# Fitting a minibinder to ribosomal protein uS9

One arginine stands out at this site: set in a strand, it offers a binder both backbone hydrogen bonds and a positively charged side chain. It belongs to the target, small ribosomal subunit protein uS9 from Actinomycetes, which here faces a 90-residue minibinder.

Target sequence: MERPVQTVGRRKEAVVRVRLVPGSGQFTLNGRTLEEYFPNKVHQQLVKAPLVTVERTESFDVHARLQGGGPSGQAGALRLAIARALVEVTAEDRPALKRAGFLTRDPRATERKKYGLKKARKAPQYSKR

Starting binder: GDEDEDEDDKNISYIAVKLNIEKLELFMDLMTELLEKVDIDVMVNYSPSYGDYVFIDVDKEDFDEFVESFDEFKAEYGEELGMEAWYFDN

Predicted complex (target, then binder):
Amino acid sequence: MERPVQTVGRRKEAVVRVRLVPGSGQFTLNGRTLEEYFPNKVHQQLVKAPLVTVERTESFDVHARLQGGGPSGQAGALRLAIARALVEVTAEDRPALKRAGFLTRDPRATERKKYGLKKARKAPQYSKR
Amino acid sequence: GDEDEDEDDKNISYIAVKLNIEKLELFMDLMTELLEKVDIDVMVNYSPSYGDYVFIDVDKEDFDEFVESFDEFKAEYGEELGMEAWYFDN
């Protein structure tokens, strides 16, 4: 069974874990619907924006756990996590998401920094210090 | 895509984590708990295309501080998760 794309992110005191799965556009946020978790319509629109921008509002279900921060901080962190997960699912969407500003602090092209491998240090095998 | 470079991420260091992939959900749950404690902006990313790897991205300026917390995490949970890790400090 193929595992879904997942992102856990901390941003501005909010911690959000997102799983993005093929679906019909449903949100499950801490066990609640989008409207139940974010009654404020501005937050609802903010959270949906990455999906709207790439025209995939009914292509995926979004499952998230959210903790910390306030509602605005959580909505922003969730938007970033959704945008990041969308890039991992469909790399062709990255330019639109970046142009819209949803990938602030964009951590990765999927290809590695091969030239950075020389600086790699392997963690100690027994994980002490 | 085009030739658009992502040089605005040149200040990001990262950890490549290889783990027992059957423990992925436990790892992600525990990382969520860690991120609540560490007052550092961190992104943890998994995709099926990564095989057994998960990638953790941290701003370069915060990397050493995060590594201290991550080393404690690995000491506590690494054996259960089957973890190996490599640090890429930009």
């Amino acid at each position: 069974m193929e595992r879904p794309v997942q992102t856990v992110g901390r941003r501005k005191e909010a911690v959000v874990r997102v799983r993005l799965v093929p679906g019909s556009g449903q949100f499950t946020l801490n066990g609640r619907t989008l409207e139940e978790y974010f009654p404020n319509k501005v937050h609802q629109q903010l959270v949906k924006a990455p999906l709207v921008t790439v025209e995939r509002t009914e292509s995926f279900d979004v499952h998230a756990r959210l903790q910390g921060g306030g509602p605005s901080g959580q909505a922003g962190a969730l938007r970033l996590a959704i945008a990041r997960a969308l890039v991992e699912v469909t790399a062709e969407d990255r330019p639109a998401l970046k142009r819209a500003g949803f990938l602030t602090r964009d951590p990765r092209a999927t290809e590695r920094k091969k030239y950075g491998l020389k600086k790699a240090r392997k963690a100690p095998q027994y994980s002490k210090r | 895509g085009d030739e658009d470079e992502d040089e605005d991420d040149k200040n990001i260091s990262y950890i490549a984590v290889k783990l027992n992939i059957e423990k992925l959900e436990l790892f992600m749950d525990l990382m969520t708990e860690l991120l609540e404690k560490v007052d550092i902006d961190v992104m943890v990313n998994y995709s099926p295309s990564y095989g057994d790897y998960v990638f953790i991205d941290v701003d370069k300026e915060d990397f050493d501080e995060f590594v201290e917390s991550f080393d404690e995490f690995k000491a506590e949970y690494g054996e259960e998760l089957g973890m190996e890790a490599w640090y890429f400090d930009n």

That arginine is the target's Arg10. Every structure and change in binding described here is computed, and none is measured. Mutations always refer to the binder, and each mutant is made from and compared with the incumbent, the best design so far.

## p.Asp29Trp

Would swapping the incumbent for p.Asp29Trp improve binding?

Prediction: No, it is a setback. Asp29, in the binder's second helix, forms a salt bridge with the target's Arg17. Tryptophan only grazes target Arg17 and Arg65, and the pose shifts. A bulky neutral ring probably cannot replace a negative charge beside these arginines.

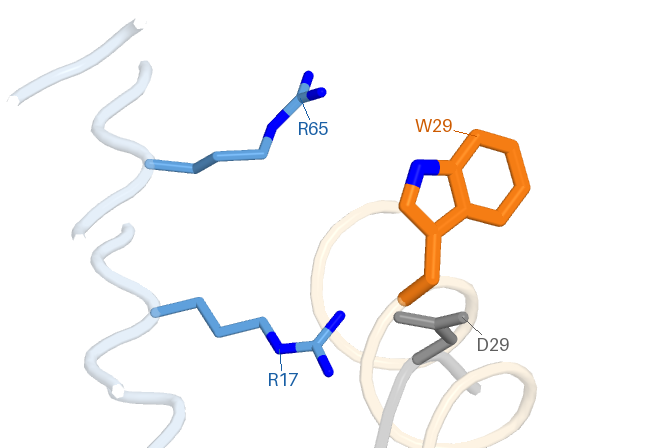
p.Asp29Trp near Arg17 and Arg65, with the old side chain gray, the new one orange and target residues blue. The close-ups each come from a single predicted structure, whose polar contacts are dashed; the text follows the consensus of the predictions, so the two can differ.

## p.Val42Asn

If p.Val42Asn is introduced, should we expect the binder to improve?

Prediction: No, expect a decline. Position 42, in the binder's second strand, pairs its backbone with target Arg10 in both designs, and binder Trp86 gains contact with target Ala120. The contacts do not explain the decline, though valine's β-branched shape may support the strand better.

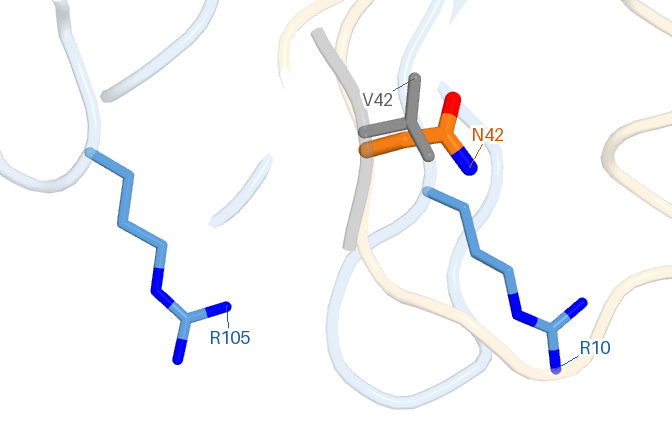
p.Val42Asn with target Arg10 and Arg105.

## p.Asp6Trp/p.Asp29Gln

Relative to the incumbent, would p.Asp6Trp/p.Asp29Gln raise or lower binding?

Prediction: Lower it sharply, most likely. Asp6, in the binder's first helix, has no lasting target contact, while Asp29 pairs with target Arg17. The mutant cannot be placed reliably on the target. Losing that salt bridge may contribute, but the two mutations cannot be separated.

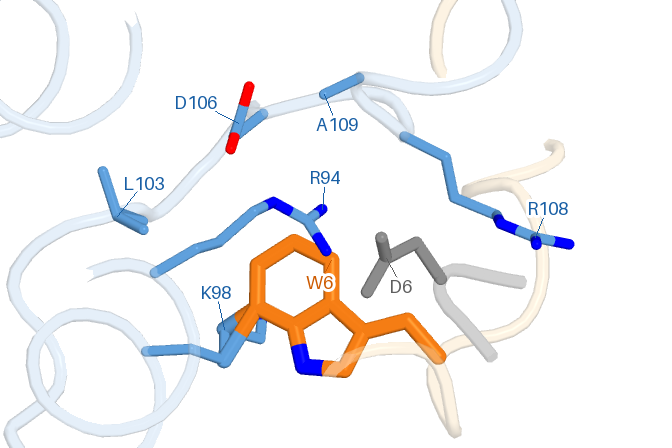
p.Asp6Trp with target residues including Arg94, Lys98 and Arg108.

## p.Leu35Ile

Might p.Leu35Ile bind the target more poorly?

Prediction: Yes, much poorer binding is expected. Leu35, in the binder's second helix, nestles against target Val8, Gly9, Arg10 and Val15, and its backbone hydrogen-bonds to Arg10. With isoleucine, no dependable arrangement emerges. Both residues are hydrophobic, so leucine's particular shape seems to matter.

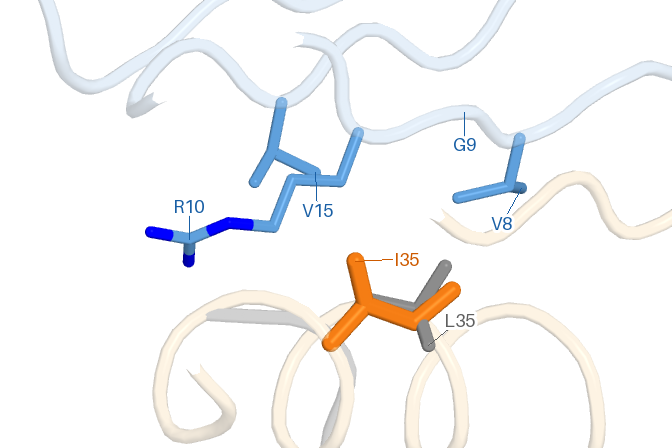
p.Leu35Ile with target Val8, Gly9, Arg10 and Val15.

## p.Asp57Asn

Is binding enhanced by p.Asp57Asn?

Prediction: No, it is essentially unaltered. Either residue, in the binder's third strand, rests against target Pro107, a contact that apparently needs no charge. Binder Asp9 gains contact with target Arg108, and binder Glu25 a salt bridge with target Arg19, without net benefit. The incumbent stays.

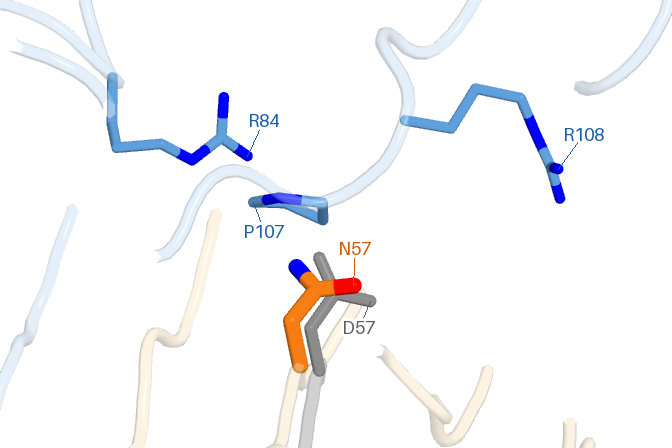
p.Asp57Asn with target Arg84, Pro107 and Arg108.

## p.Leu24Tyr/p.Asp57Asn

Could p.Leu24Tyr/p.Asp57Asn boost binding?

Prediction: No, it likely reduces binding greatly. Leu24, in the binder's second helix, just brushes target Arg3 and Gln6. Tyrosine presses against both and hydrogen-bonds to Gln6, while binder Met28 loses its Gln6 contact. Asn57 still meets target Pro107. Since p.Asp57Asn alone is neutral, tyrosine is the likelier cause, perhaps by crowding Met28.

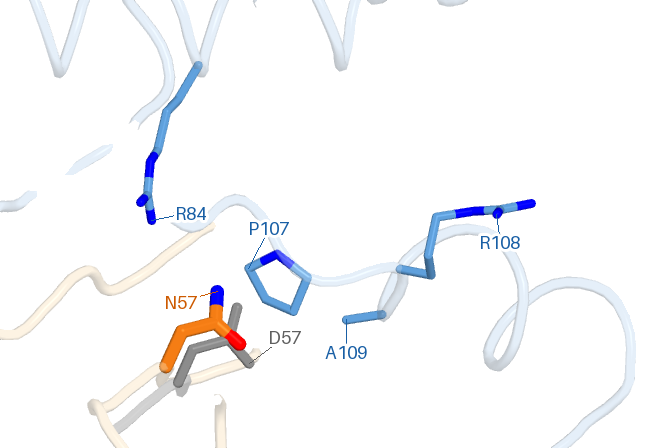
p.Asp57Asn in the double mutant, with target Arg84, Pro107, Arg108 and Ala109.

## p.Met28Ile/p.Thr32Leu

Would replacing the incumbent with p.Met28Ile/p.Thr32Leu improve binding?

Prediction: No, it is a large setback. In the binder's second helix, Met28 lies across target Gln6, Val8 and Arg17, and Thr32 skims target Val8, Val15, Arg17 and Gln67. The mutant's placement is uncertain. Reshaping neighboring turns may spoil the helix's fit, though neither mutation can be singled out.

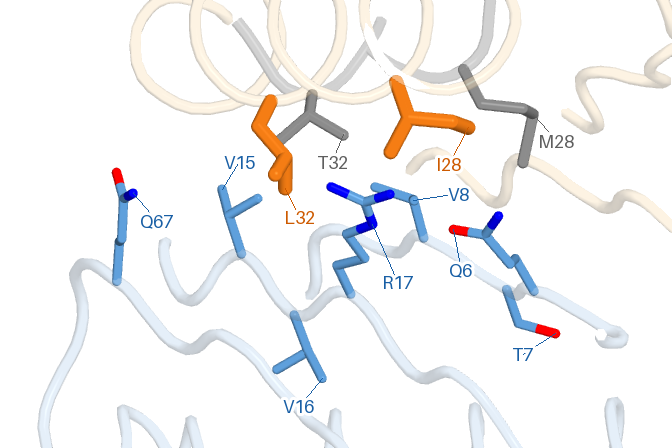
p.Met28Ile/p.Thr32Leu with target residues including Gln6, Val8, Val15 and Arg17.

## p.Met28Asp

With p.Met28Asp, should we expect a better binder?

Prediction: No, expect a steep decline. Methionine's contacts with target Gln6, Val8 and Arg17 give way to a complex that cannot be modelled with confidence. Although Arg17 is positive, a short, charged aspartate is probably a poor cover for hydrophobic Val8.

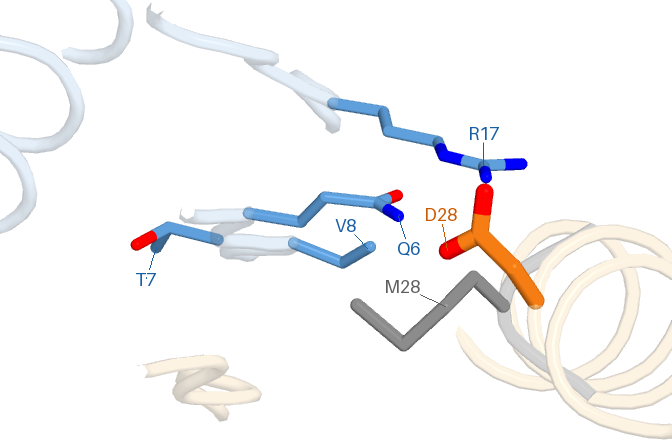
p.Met28Asp laid onto the earlier design's pose, with target Gln6, Thr7, Val8 and Arg17.

## p.Met28Gln/p.Met43His

Would p.Met28Gln/p.Met43His raise or lower binding relative to the incumbent?

Prediction: Lower it greatly, most likely. Binder Met28 covers target Gln6, Val8 and Arg17, while Met43, in the binder's second strand, leans on target Gly9 and Arg84. The mutant finds no convincing position. Both replacements are more polar and may weaken packing, but their shares are unknown.

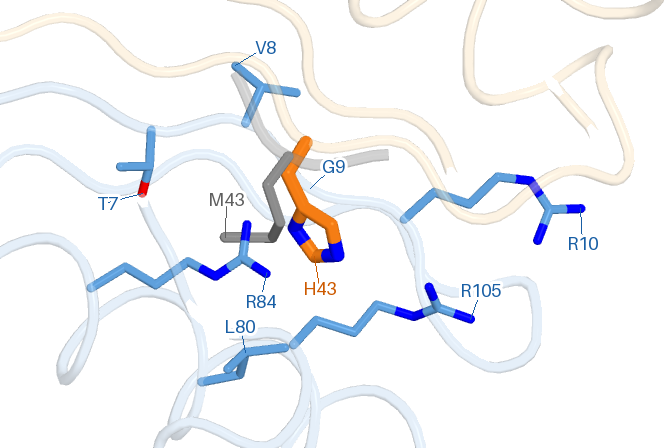
p.Met43His with target residues including Gly9, Leu80 and Arg84.

## p.Met28Tyr

Might p.Met28Tyr be expected to bind less well?

Prediction: Yes, poorer binding is expected. Tyrosine keeps methionine's contacts with target Gln6, Val8 and Arg17, adds Thr7, and hydrogen-bonds to the Gln6 backbone. The longer contact list does not explain the decline. A rigid ring may fit less comfortably than methionine's flexible chain.

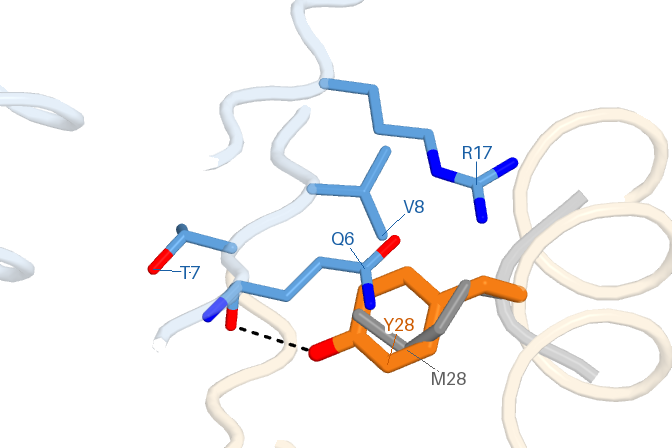
p.Met28Tyr with target Gln6, Thr7, Val8 and Arg17.

## p.Glu5Asp/p.Glu84Leu

Does p.Glu5Asp/p.Glu84Leu enhance binding?

Prediction: No, binding is about the same. These positions, in the binder's first helix and fourth strand, make no persistent target contact before or after, which may explain the tolerance. The pose does move, parting binder Asn45 from target Thr7 and binder Phe88 from target Ala120. The incumbent is retained.

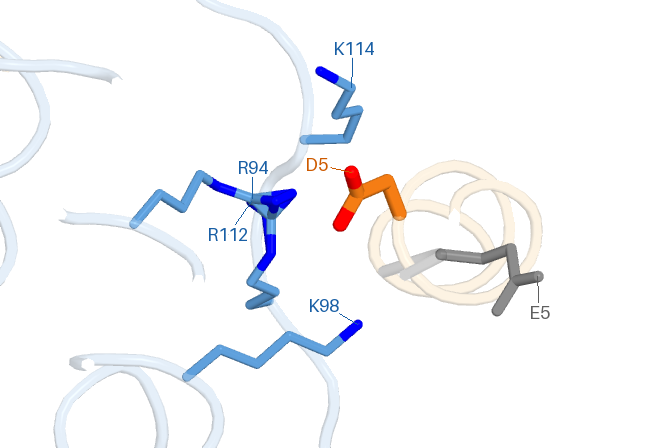
p.Glu5Asp, with the old binder laid onto the new pose, and target Arg94, Lys98, Arg112 and Lys114.

## p.Met28Lys/p.Tyr46His

Could p.Met28Lys/p.Tyr46His strengthen binding?

Prediction: No, it likely weakens binding severely. Binder Met28 adjoins target Arg17, where lysine would bring like charges together. Tyr46, in the binder's second strand, lies against target Arg3 and pairs its backbone with target Gln6. No trustworthy pose results, and either mutation could be responsible.

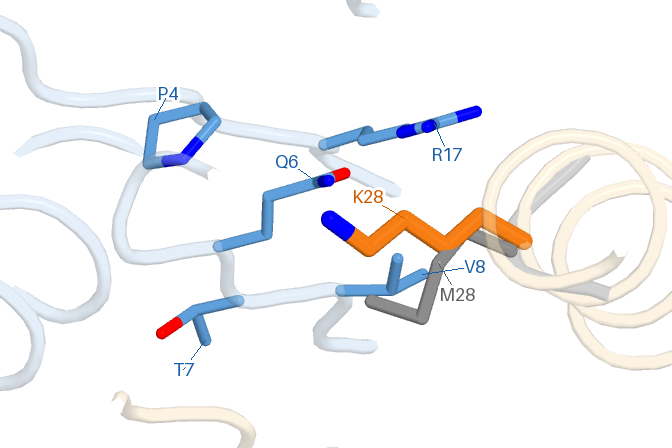
p.Met28Lys laid onto the earlier design's pose, with target residues including Gln6, Val8 and Arg17.

## p.Leu35Pro

Would exchanging the incumbent for p.Leu35Pro improve binding?

Prediction: No, it is a setback. Proline keeps contact with target Arg10 but loses leucine's packing with Val8, Gly9 and Val15 and its backbone hydrogen bond. Binder Glu36 loses contacts too, though binder Glu25, Met28 and Thr32 gain some. Leucine's shape again seems important; why proline fares less badly than isoleucine is unclear.

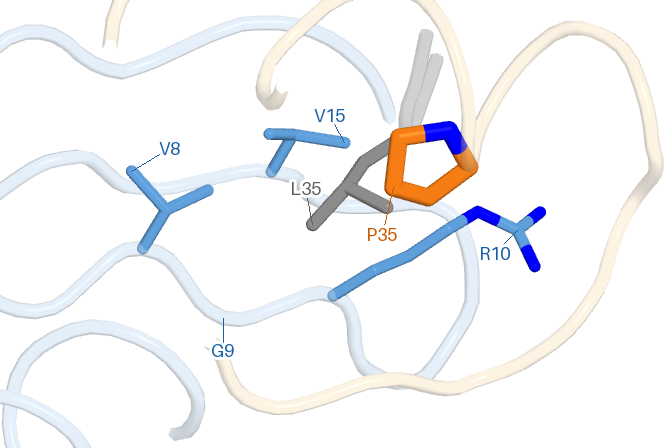
p.Leu35Pro with target Val8, Gly9, Arg10 and Val15.

## p.Glu36Leu

If p.Glu36Leu is introduced, should we expect the binder to improve?

Prediction: Yes, improvement is expected. Glu36, in the binder's second helix, lies against target Val15 and Gln67 and hydrogen-bonds to Gln67 and, through backbone, to Arg10. Leucine keeps the packing without those bonds, and binder Glu25 gains a salt bridge with target Arg19. A nonpolar side chain plausibly suits Val15 better. This mutant becomes the incumbent.

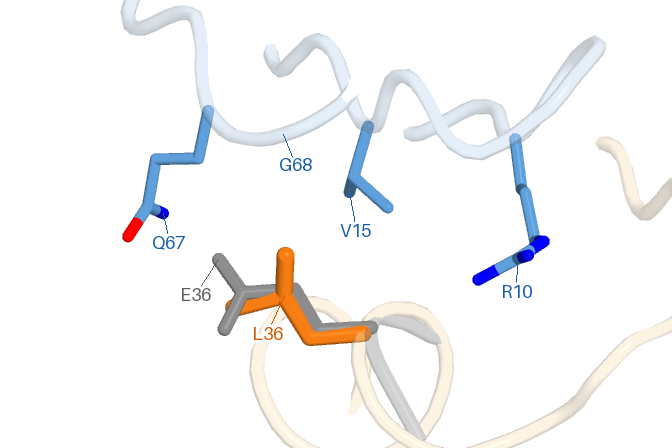
p.Glu36Leu with target Arg10, Val15, Gln67 and Gly68.

## p.Glu25Thr

Relative to the new incumbent, would p.Glu25Thr raise or lower binding?

Prediction: Lower it sharply, most likely. Glu25, in the binder's second helix, hydrogen-bonds to target Gln6 and forms salt bridges with target Arg17 and Arg19. Threonine scarcely reaches Arg17. The pose shifts, and binder Asp29 loses the salt bridge it has with target Arg65 in this incumbent. Threonine seems to lack the necessary reach and charge.

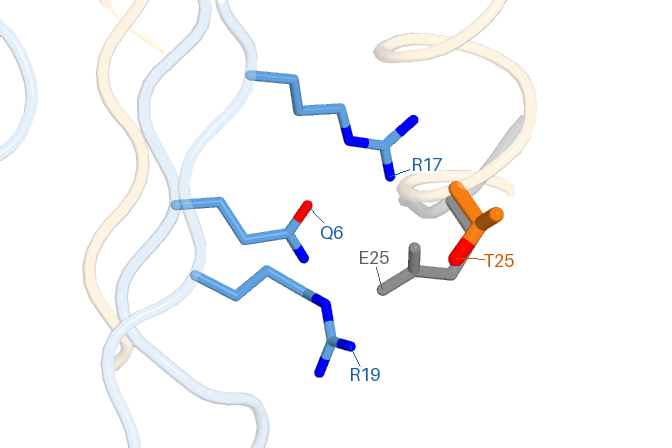
p.Glu25Thr with target Gln6, Arg17 and Arg19.

## p.Asn45Arg/p.Tyr53Gln

Might p.Asn45Arg/p.Tyr53Gln bind more poorly?

Prediction: No, it should bind better. Asn45, in the binder's second strand, only brushes target Gln6, Thr7 and Arg84, whereas arginine forms a salt bridge with Glu88 on a target helix. In the third strand, glutamine gives up Tyr53's faint contact with target Leu117. The pose shifts, and binder Asp9 pairs with target Arg94. The new charge pairs may help, but neither mutation is tested alone. Both are carried forward.

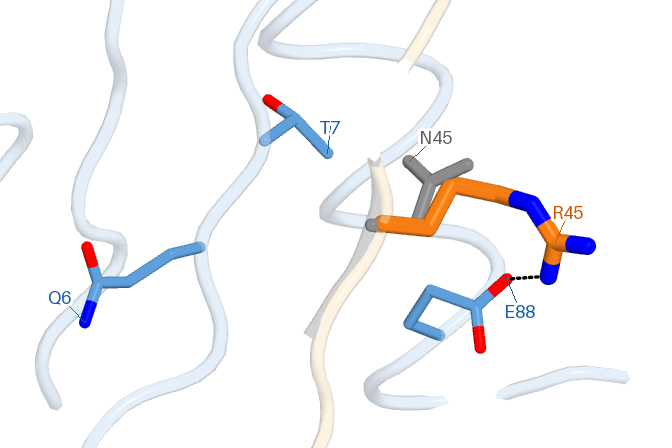
p.Asn45Arg, with the old binder laid onto the new pose, and target Gln6, Thr7 and Glu88.

## p.Asp29Asn/p.Val42Leu

Is binding enhanced by p.Asp29Asn/p.Val42Leu?

Prediction: No, it is diminished. Binder Asn29 trades aspartate's salt bridges with target Arg17 and Arg65 for a hydrogen bond to Arg17. Binder Leu42 keeps the backbone pairing with target Arg10. Lost charge and lost β-branching would each fit earlier results, so either may contribute.

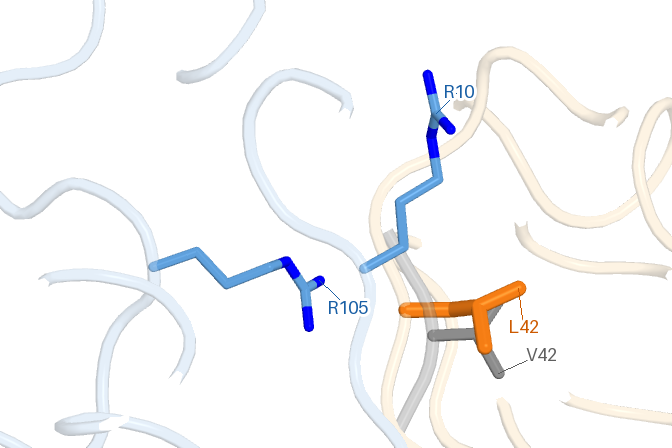
p.Val42Leu with target Arg10 and Arg105.

## p.Val38Ile/p.Tyr46Trp

Could p.Val38Ile/p.Tyr46Trp boost binding?

Prediction: No, it likely reduces binding. Ile38, in a binder loop, keeps valine's backbone hydrogen bond to target Arg10. Binder Trp46 keeps tyrosine's contacts with target Arg3, Pro4 and Gln6. However, binder Ile21 parts from target Arg3, and binder Leu35 from target Gly9. Extra bulk at either position might disturb nearby packing.

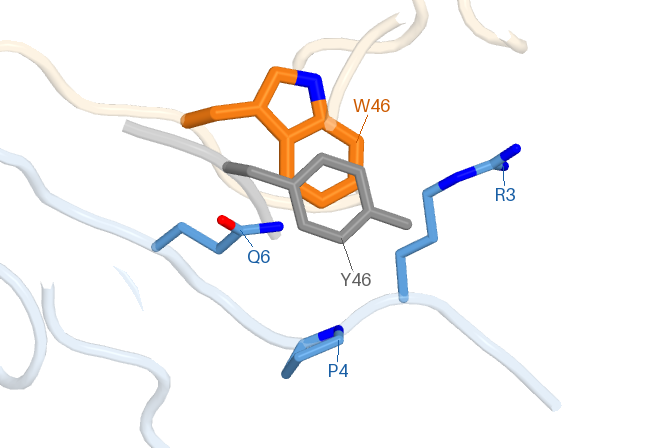
p.Tyr46Trp in the double mutant, with target Arg3, Pro4 and Gln6.

## p.Tyr46Trp

Would swapping the incumbent for p.Tyr46Trp alone improve binding?

Prediction: No, it is a setback. Tryptophan preserves the packing with target Arg3 and Pro4 and the backbone pairing with Gln6, but the pose shifts. Binder Ile21, Pro48 and Trp86 lose contact with target Arg3, Glu2 and Lys128, respectively. This mutation suffices for a decline, perhaps because the larger ring displaces its neighbors.

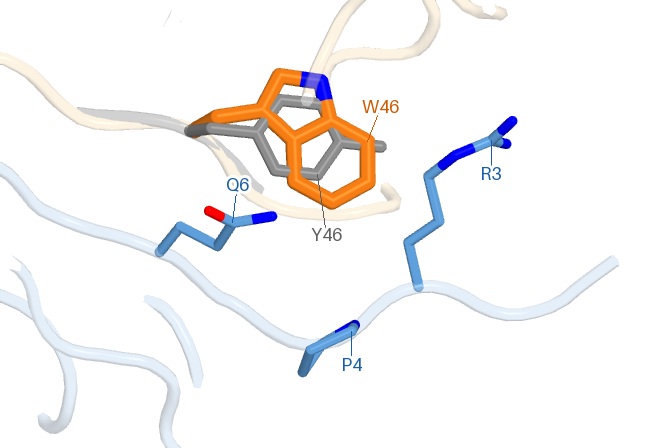
p.Tyr46Trp, with the old binder laid onto the new pose, and target Arg3, Pro4 and Gln6.

## What the target wants from a binder

The best design carries p.Glu36Leu/p.Asn45Arg/p.Tyr53Gln. It is predicted to bind far better than the starting binder, and its interface is modelled with confidence.

Final binder: GDEDEDEDDKNISYIAVKLNIEKLELFMDLMTELLLKVDIDVMVRYSPSYGDQVFIDVDKEDFDEFVESFDEFKAEYGEELGMEAWYFDN

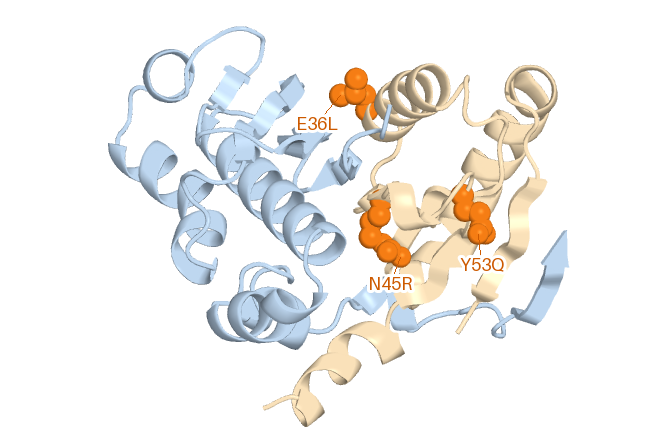
The whole final complex, target pale blue and binder pale orange, with side chains that differ from the start as orange spheres.

The predictions favor a binder strand that pairs, through positions 42, 44 and 46, with the backbone of target Arg10, Val8 and Gln6. Valine is preferred at binder position 42 and tyrosine at 46. Arginine at 45 reaches target Glu88, although its predicted benefit is seen only together with Gln53.

Alongside that strand, the predictions favor a helix with nonpolar side chains of particular shapes: binder Met28 over target Val8, Leu35 against target Val8, Gly9, Arg10 and Val15, and Leu36 against target Val15 and Gln67. The same helix needs acidic side chains, Glu25 and Asp29, facing target Arg17, Arg19 and Arg65.

The predictions argue against removing those charges, replacing binder Met28 or Leu35, and adding aromatic bulk at binder position 46 or, probably, 24. They also caution against judging by added contacts, since a side chain can touch more of this target and still lower predicted binding.